Client: Which surface does this minibinder cover? The target is the SUKH-3 immunity protein of a toxin-antitoxin system from Actinomycetes.

Target sequence: MTVAITPRPLNSRERGVLQLVLSQEFPGAAELLAQIDLVEVYAQWGPESASVDVRVREGAPPSVVSGLVPVRSIVVDEAGSLFGEILLWVADGYLAAIEFAWYGDEPPRTLPEARMISTEVQADQ

Starting binder, 72 residues: SKSIREVYEEVLKDLGEKTKVSENFIKIIEQYADLILDLSFEHQARVLIILRAKFIFGDLIDEEIVENIIKN

Backbone model:
């Protein structure tokens, strides 16, 4: 159940995650990285959900990325146990959502610190 | 051979989750069973957990989204 909020820019945790993932080397990364300062968060996927819908204000060129950013972003806890995954969704060349998929009974309320995320750029095939 | 429901129930059991299986979610993932059942158990678990997150929050699930998850 998407919960509308007063549009706001990315918070520090969201910005850190996006900067980590979008700094990886893949076609279209530079355009998405340039969008970060123009991002507005306008909805949460549920009450206090860490997963959010975003939109990009006018003025940024679109990326060639279609759908899921091709960077597998695995979240592990300090014991090395698989905790979840970060997915960045793109619509029409613009950042559209930050998803935190979780393992376990309760949805996360905050995005992980970037140091907890392991990234691997996926082969385009 | 296992149905997609059986796979999902096994994933939840493997994760130690006691959450009741949503019949509406099963109906959704059944539409993509051909794409999911061909994967290893570890990849099936990943795909199903990502799709579950989308389902819980009423986000869009279609074939392109499922293929994007599998591919990346």
């Amino acid at each position: 159940m998407t919960v509308a909020i007063t549009p706001r820019p990315l918070n520090s945790r969201e910005r850190g995650v996006l900067q980590l993932v979008l700094s990886q080397e893949f076609p279209g990364a530079a355009e998405l990285l340039a969008q970060i300062d123009l991002v507005e968060v306008y909805a949460q996927w549920g009450p206090e959900s860490a997963s959010v819908d975003v939109r990009v204000r006018e003025g940024a060129p679109p990326s060639v990325v279609s759908g899921l950013v091709p960077v597998r972003s695995i979240v592990v806890d300090e014991a090395g146990s698989l905790f979840g995954e970060i997915l960045l969704w793109v619509a029409d060349g613009y950042l559209a959502a930050i998803e935190f998929a979780w393992y376990g009974d309760e949805p996360p309320r905050t995005l992980p610190e970037a140091r907890m995320i392991s990234t691997e750029v996926q082969a385009d095939q | 051979s296992k149905s997609i429901r059986e796979v999902y129930e096994e994933v939840l059991k493997d994760l130690g989750e006691k959450t009741k299986v949503s019949e509406n979610f099963i109906k959704i993932i059944e539409q993509y069973a051909d794409l999911i059942l061909d994967l290893s158990f570890e990849h099936q678990a990943r795909v199903l957990i990502i799709l579950r997150a989308k389902f819980i929050f009423g986000d869009l699930i279609d074939e392109e989204i499922v293929e994007n998850i599998i591919k990346n």

Consultant: It lies across several strands and their neighbouring loops, a surface that mixes aromatic, aliphatic and charged side chains. Binder helix 3 supplies most of the contact, joined by helix 4 and some loop residues. All structures and outcomes here are computed, not measured.

Client: Each design is compared with the incumbent, the best so far, beginning with that starting binder. What does I49Y do?

Consultant: It gives a predicted loss. I49, on binder helix 3, rests against the target's Y103. With tyrosine there, the binder cannot be placed reliably, so there are no new contacts to read. The larger ring may not fit the space that isoleucine fills.

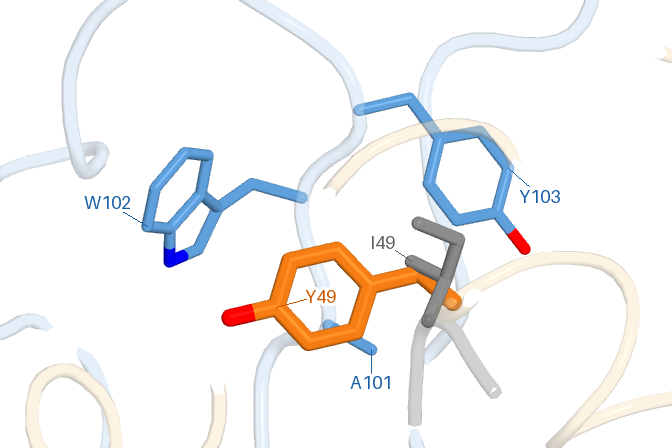
I49Y beside target A101, W102 and Y103, with the old side chain in gray, the new one in orange and target residues in blue. Each close-up shows one of several predicted models, with close polar atoms joined by dashes; the text goes by what most predictions agree on, which may be fewer bonds.

Client: And its neighbour, with I50K?

Consultant: Also a predicted loss. Binder I50 makes a hydrophobic contact with L87 on a target strand, and the lysine design has no dependable pose. Putting a charge against leucine probably strips it of water with little in return.

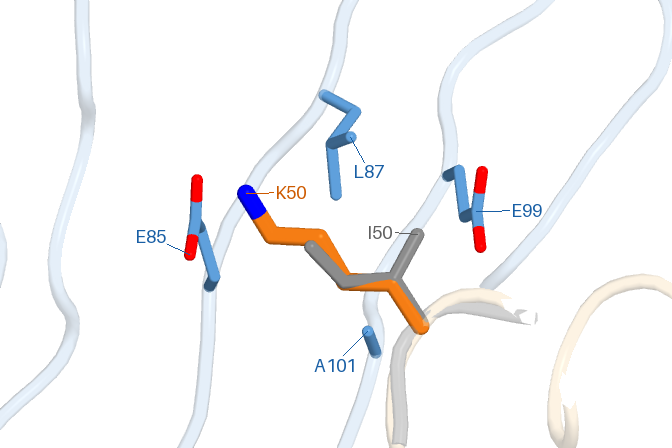
I50K laid onto the incumbent's pose, with target E85, L87, E99 and A101.

Client: How does R46D fare, reversing a charge on the same helix?

Consultant: The prediction is a loss. Binder R46 lies against the target's R72 and E85, close to a like charge in the former but forming a salt bridge with the latter. The aspartate design's placement is uncertain. An acid might suit R72, but it gives up the bridge and could repel E85, which seems to matter more.

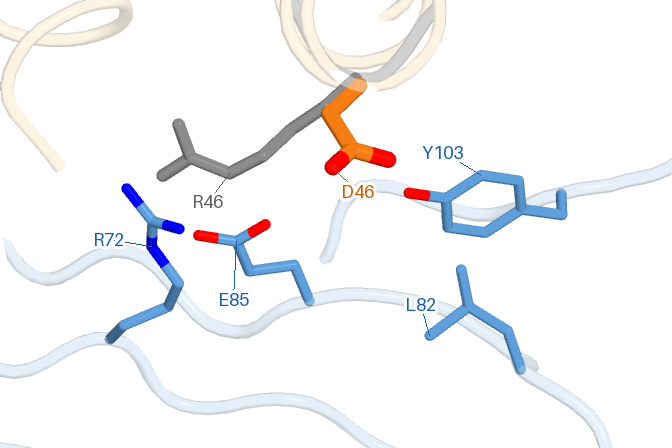
R46D superimposed on the incumbent's pose, among target R72, L82, E85 and Y103.

Client: What about E17I, in a binder loop?

Consultant: That brings a large predicted gain and becomes the incumbent. Binder E17 touches the target's G104 and hydrogen bonds to its backbone, but sits near another acid, target D105. Isoleucine gives up that bond and nestles against Y103 and G104, while the backbones of binder K18 and T19 gain hydrogen bonds to D105. Replacing repulsion with nonpolar contact plausibly lets the whole loop settle.

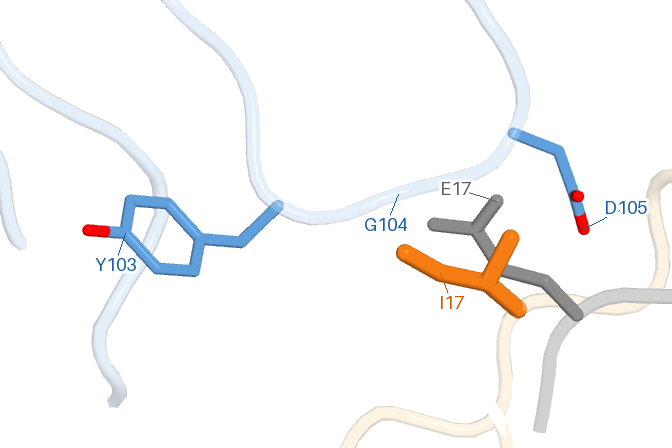
E17I next to target Y103, G104 and D105.

Client: With I17 carried forward, what comes of A53Q?

Consultant: A large predicted loss. A53, on binder helix 3, sits against the target's A101 and W102. Glutamine keeps those contacts and adds hydrogen bonds to target S51 and E99 and to the backbone of F100, A101 and W102, but binder K54 stops packing against E99. I infer that a bigger polar group crowds a snug site. Extra hydrogen bonds need not repay the cost of burying it.

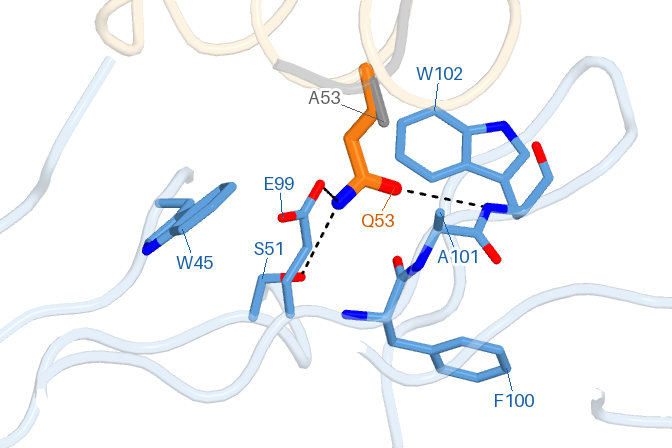
A53Q amid target W45, S51, E99, F100, A101 and W102.

Client: What happens with I56L?

Consultant: It comes out as a predicted loss. Either side chain on binder helix 3 meets the target's W102, and binder K54 even picks up contact with target W45. The contacts don't explain this result, though isoleucine's branching may fit the ring better.

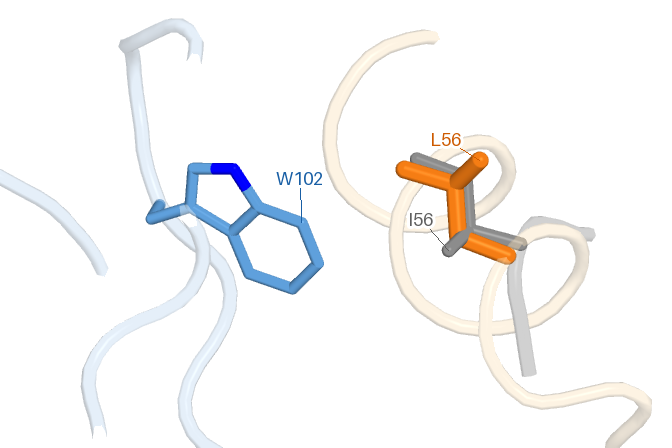
I56L alongside target W102.

Client: And H43E, earlier in helix 3?

Consultant: This design earns a predicted gain and takes over as incumbent. Binder H43 only grazes the target's R72, whereas glutamate forms a salt bridge with it. The acid may also ease the closeness of that positive charge to binder R46. Unlike R46D, this edit offers R72 an acid without removing the partner of target E85.

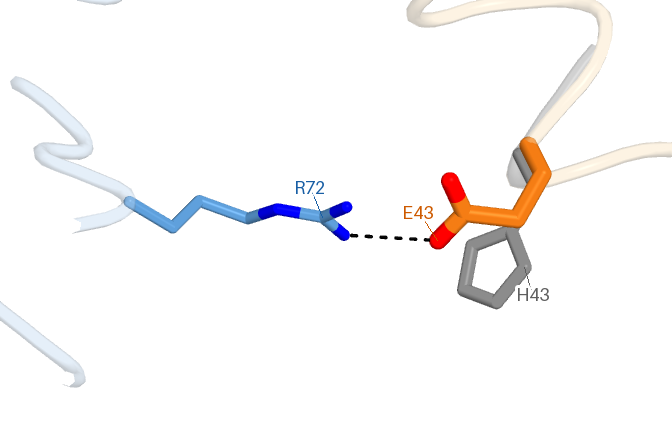
H43E with target R72.

Client: The incumbent now has I17 and E43. How does K18R compare?

Consultant: It shows a large predicted loss. K18, in the binder loop, hydrogen bonds to the target's D105 through its backbone, and the arginine design yields no trustworthy arrangement. Since arginine retains both the backbone and the positive charge, that contact doesn't account for the loss.

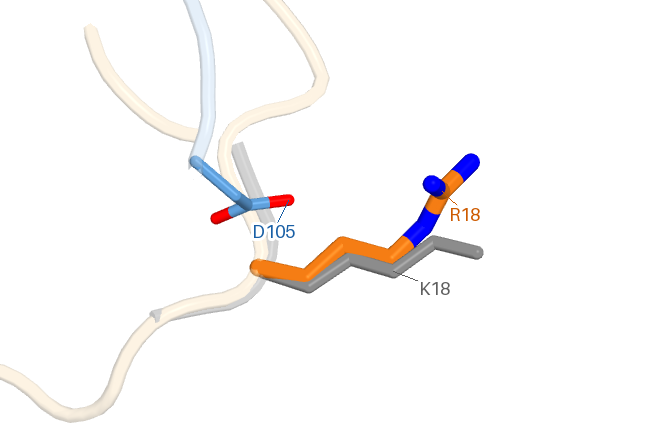
K18R placed on the incumbent's pose, near target D105.

Client: Back at position 17, what does I17R do?

Consultant: A large loss is predicted. Binder R17 hydrogen bonds to the backbone of target Y103, but isoleucine's packing against Y103 and G104 disappears, as do the hydrogen bonds from binder K18 and T19 to target D105. Both glutamate and arginine trail isoleucine, which suggests that nonpolar fit matters here, beyond simply removing a negative charge.

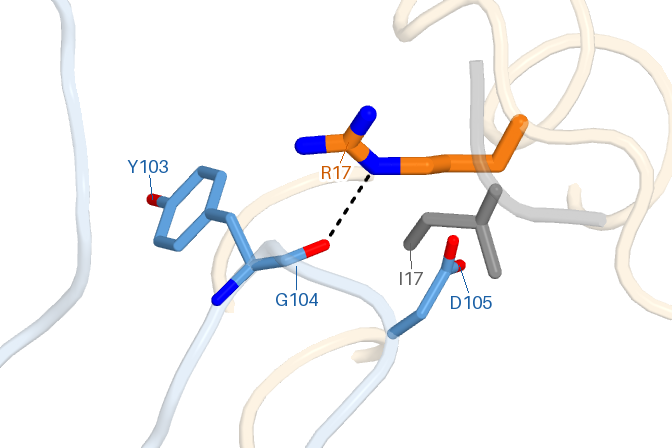
I17R beside target Y103, G104 and D105.

Client: What is the outcome for R52N?

Consultant: Another large predicted loss. From helix 3, binder R52 reaches the backbone of target G104 with a hydrogen bond, while asparagine makes no lasting contact with the target. It is probably too short to span the gap.

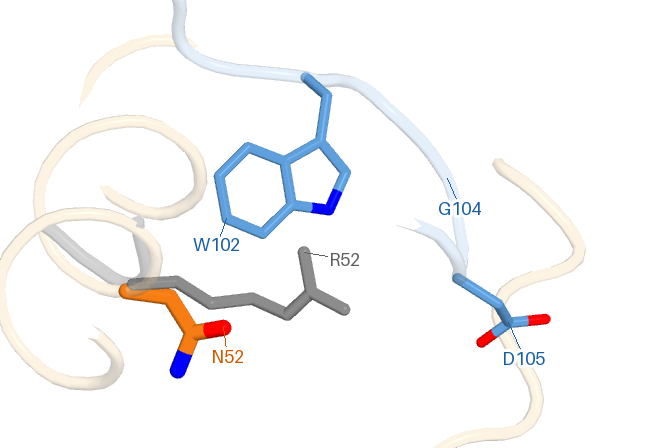
R52N with target W102, G104 and D105.

Client: How about I70V, on helix 4?

Consultant: The prediction is essentially unchanged, so the incumbent keeps I70. Isoleucine and valine alike merely brush the target's R72, so trimming this side chain presumably removes little from the interface.

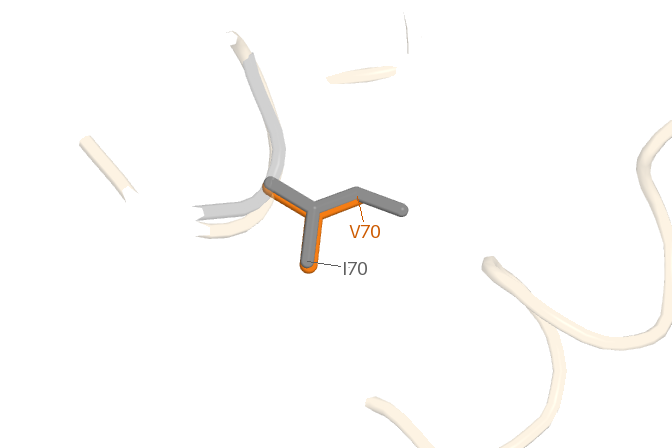
I70V, with no target residue near enough to be drawn.

Client: And K54M, on helix 3?

Consultant: That edit causes a large predicted loss. Binder K54 lies along the target's W89 and E99 and forms a salt bridge with E99. The methionine design can't be positioned with confidence. Methionine offers a similarly long, greasy chain without the charged tip, so the missing bridge is the likely cause.

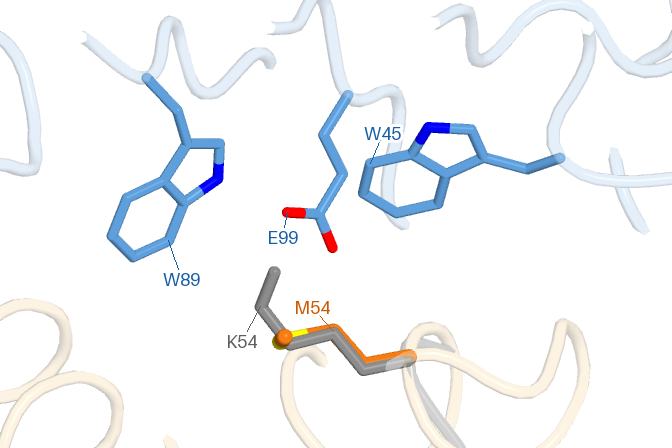
K54M overlaid on the incumbent's pose, with target W45, W89 and E99.

Client: What does an aromatic ring do in the binder loop, with K18Y?

Consultant: The result is a large predicted loss. As with arginine, no reliable pose emerges, so the fate of the backbone bond to target D105 is unknown. Both replacements end in broad, flat groups that the loop might not accommodate, but that is conjecture.

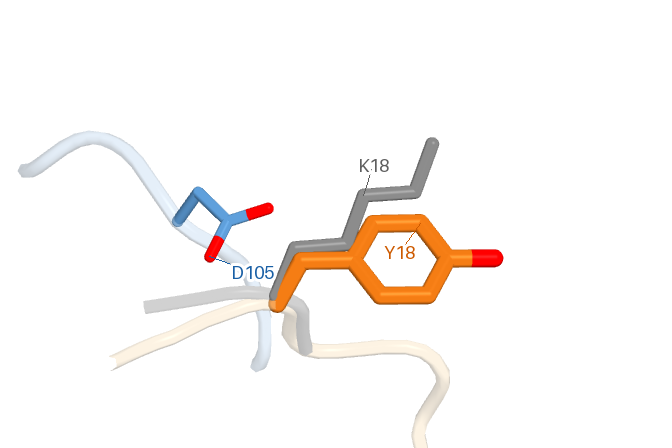
K18Y mapped onto the incumbent's pose, beside target D105.

Client: What about D59K, in the loop after helix 3?

Consultant: It delivers a predicted gain, making this design the incumbent. Binder D59 just leans on the target's W45. Lysine keeps that contact and adds a hydrogen bond to target T2 and a salt bridge with target D53, while binder K54 also comes against W45. Lysine appears to suit the spot because its carbon chain can lie on the ring while its amine reaches the acid.

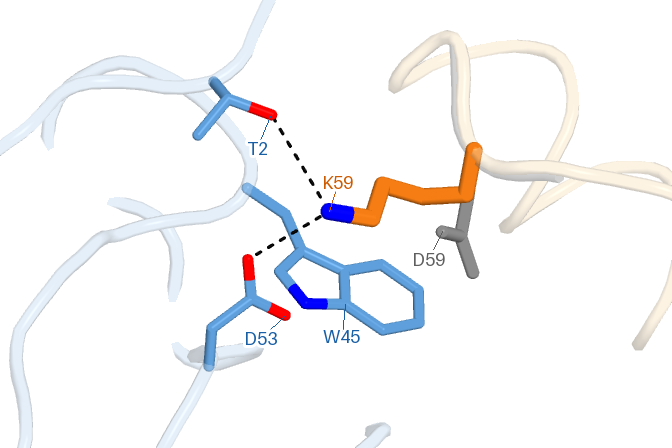
D59K among target T2, W45 and D53.

Client: With K59 kept too, how does K71L do?

Consultant: There is no appreciable predicted change, and the incumbent stays. On binder helix 4, either residue only skims the target's Q122, apparently too lightly for its chemistry to matter.

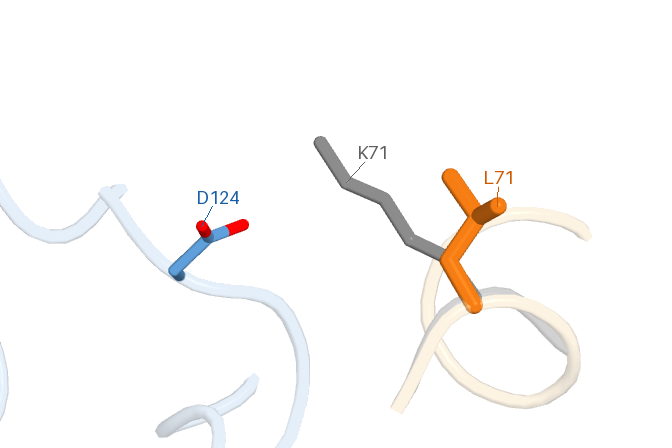
K71L with target D124.

Client: And N72R, at the binder's C terminus?

Consultant: It is predicted to be about level, so N72 remains. Binder N72 rests on the target's L68 and P70, and its backbone hydrogen bonds to the target's R72. Arginine preserves these and adds hydrogen bonds to the backbone of target S66 and L68, plus a salt bridge with target D124. Why they bring no gain is unclear; bonds at an exposed, mobile chain end may be worth little.

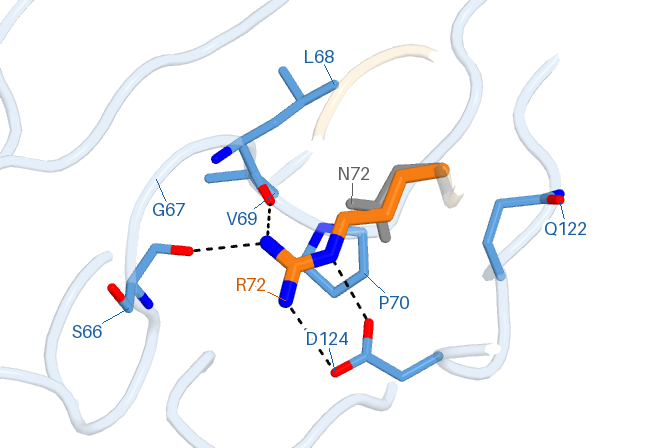
N72R near target S66, G67, L68, V69, P70, Q122 and D124.

Client: Which design is best overall?

Consultant: The one carrying E17I, H43E and D59K. It shows a large predicted gain over the start, with a confidently modelled interface.

Its sequence: SKSIREVYEEVLKDLGIKTKVSENFIKIIEQYADLILDLSFEEQARVLIILRAKFIFGKLIDEEIVENIIKN

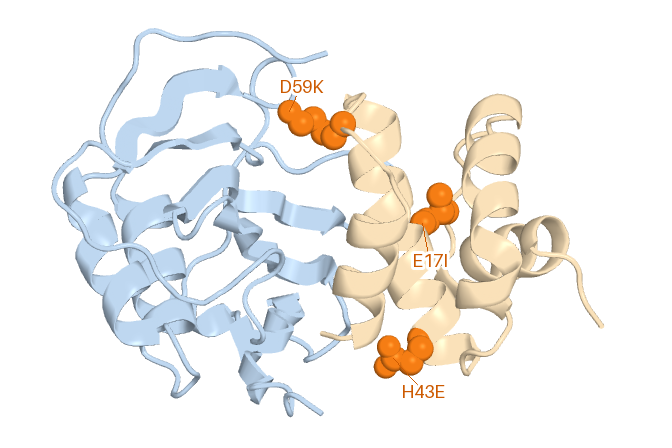
The whole final complex, with the target in pale blue, the binder in pale orange and the side chains from E17I, H43E and D59K as orange spheres.

Client: So what does this target want from a binder?

Consultant: The predictions favor a closely fitted nonpolar face on helix 3: binder I49 on target Y103, I50 on L87, a small A53 against A101 and W102, and I56 on W102. Binder F57 near target W45 and W102, and binder I65, N68 and I69 on target W89, extend the interface, though no edit tests them.

Around that face, they favor complementary charges: binder E43 for target R72, R46 for E85, K54 for E99 and K59 for D53. Along the target loop from Y103 to D105, they favor a nonpolar binder residue at 17, lysine at 18 and the long reach of R52.

They disfavor extra bulk at binder positions 49 and 53, charge at 17, lysine at 50 and giving up the salt bridges at 46 and 54. Even the conservative edits I56L and K18R carry predicted losses, while those tried at positions 70 to 72 make little difference.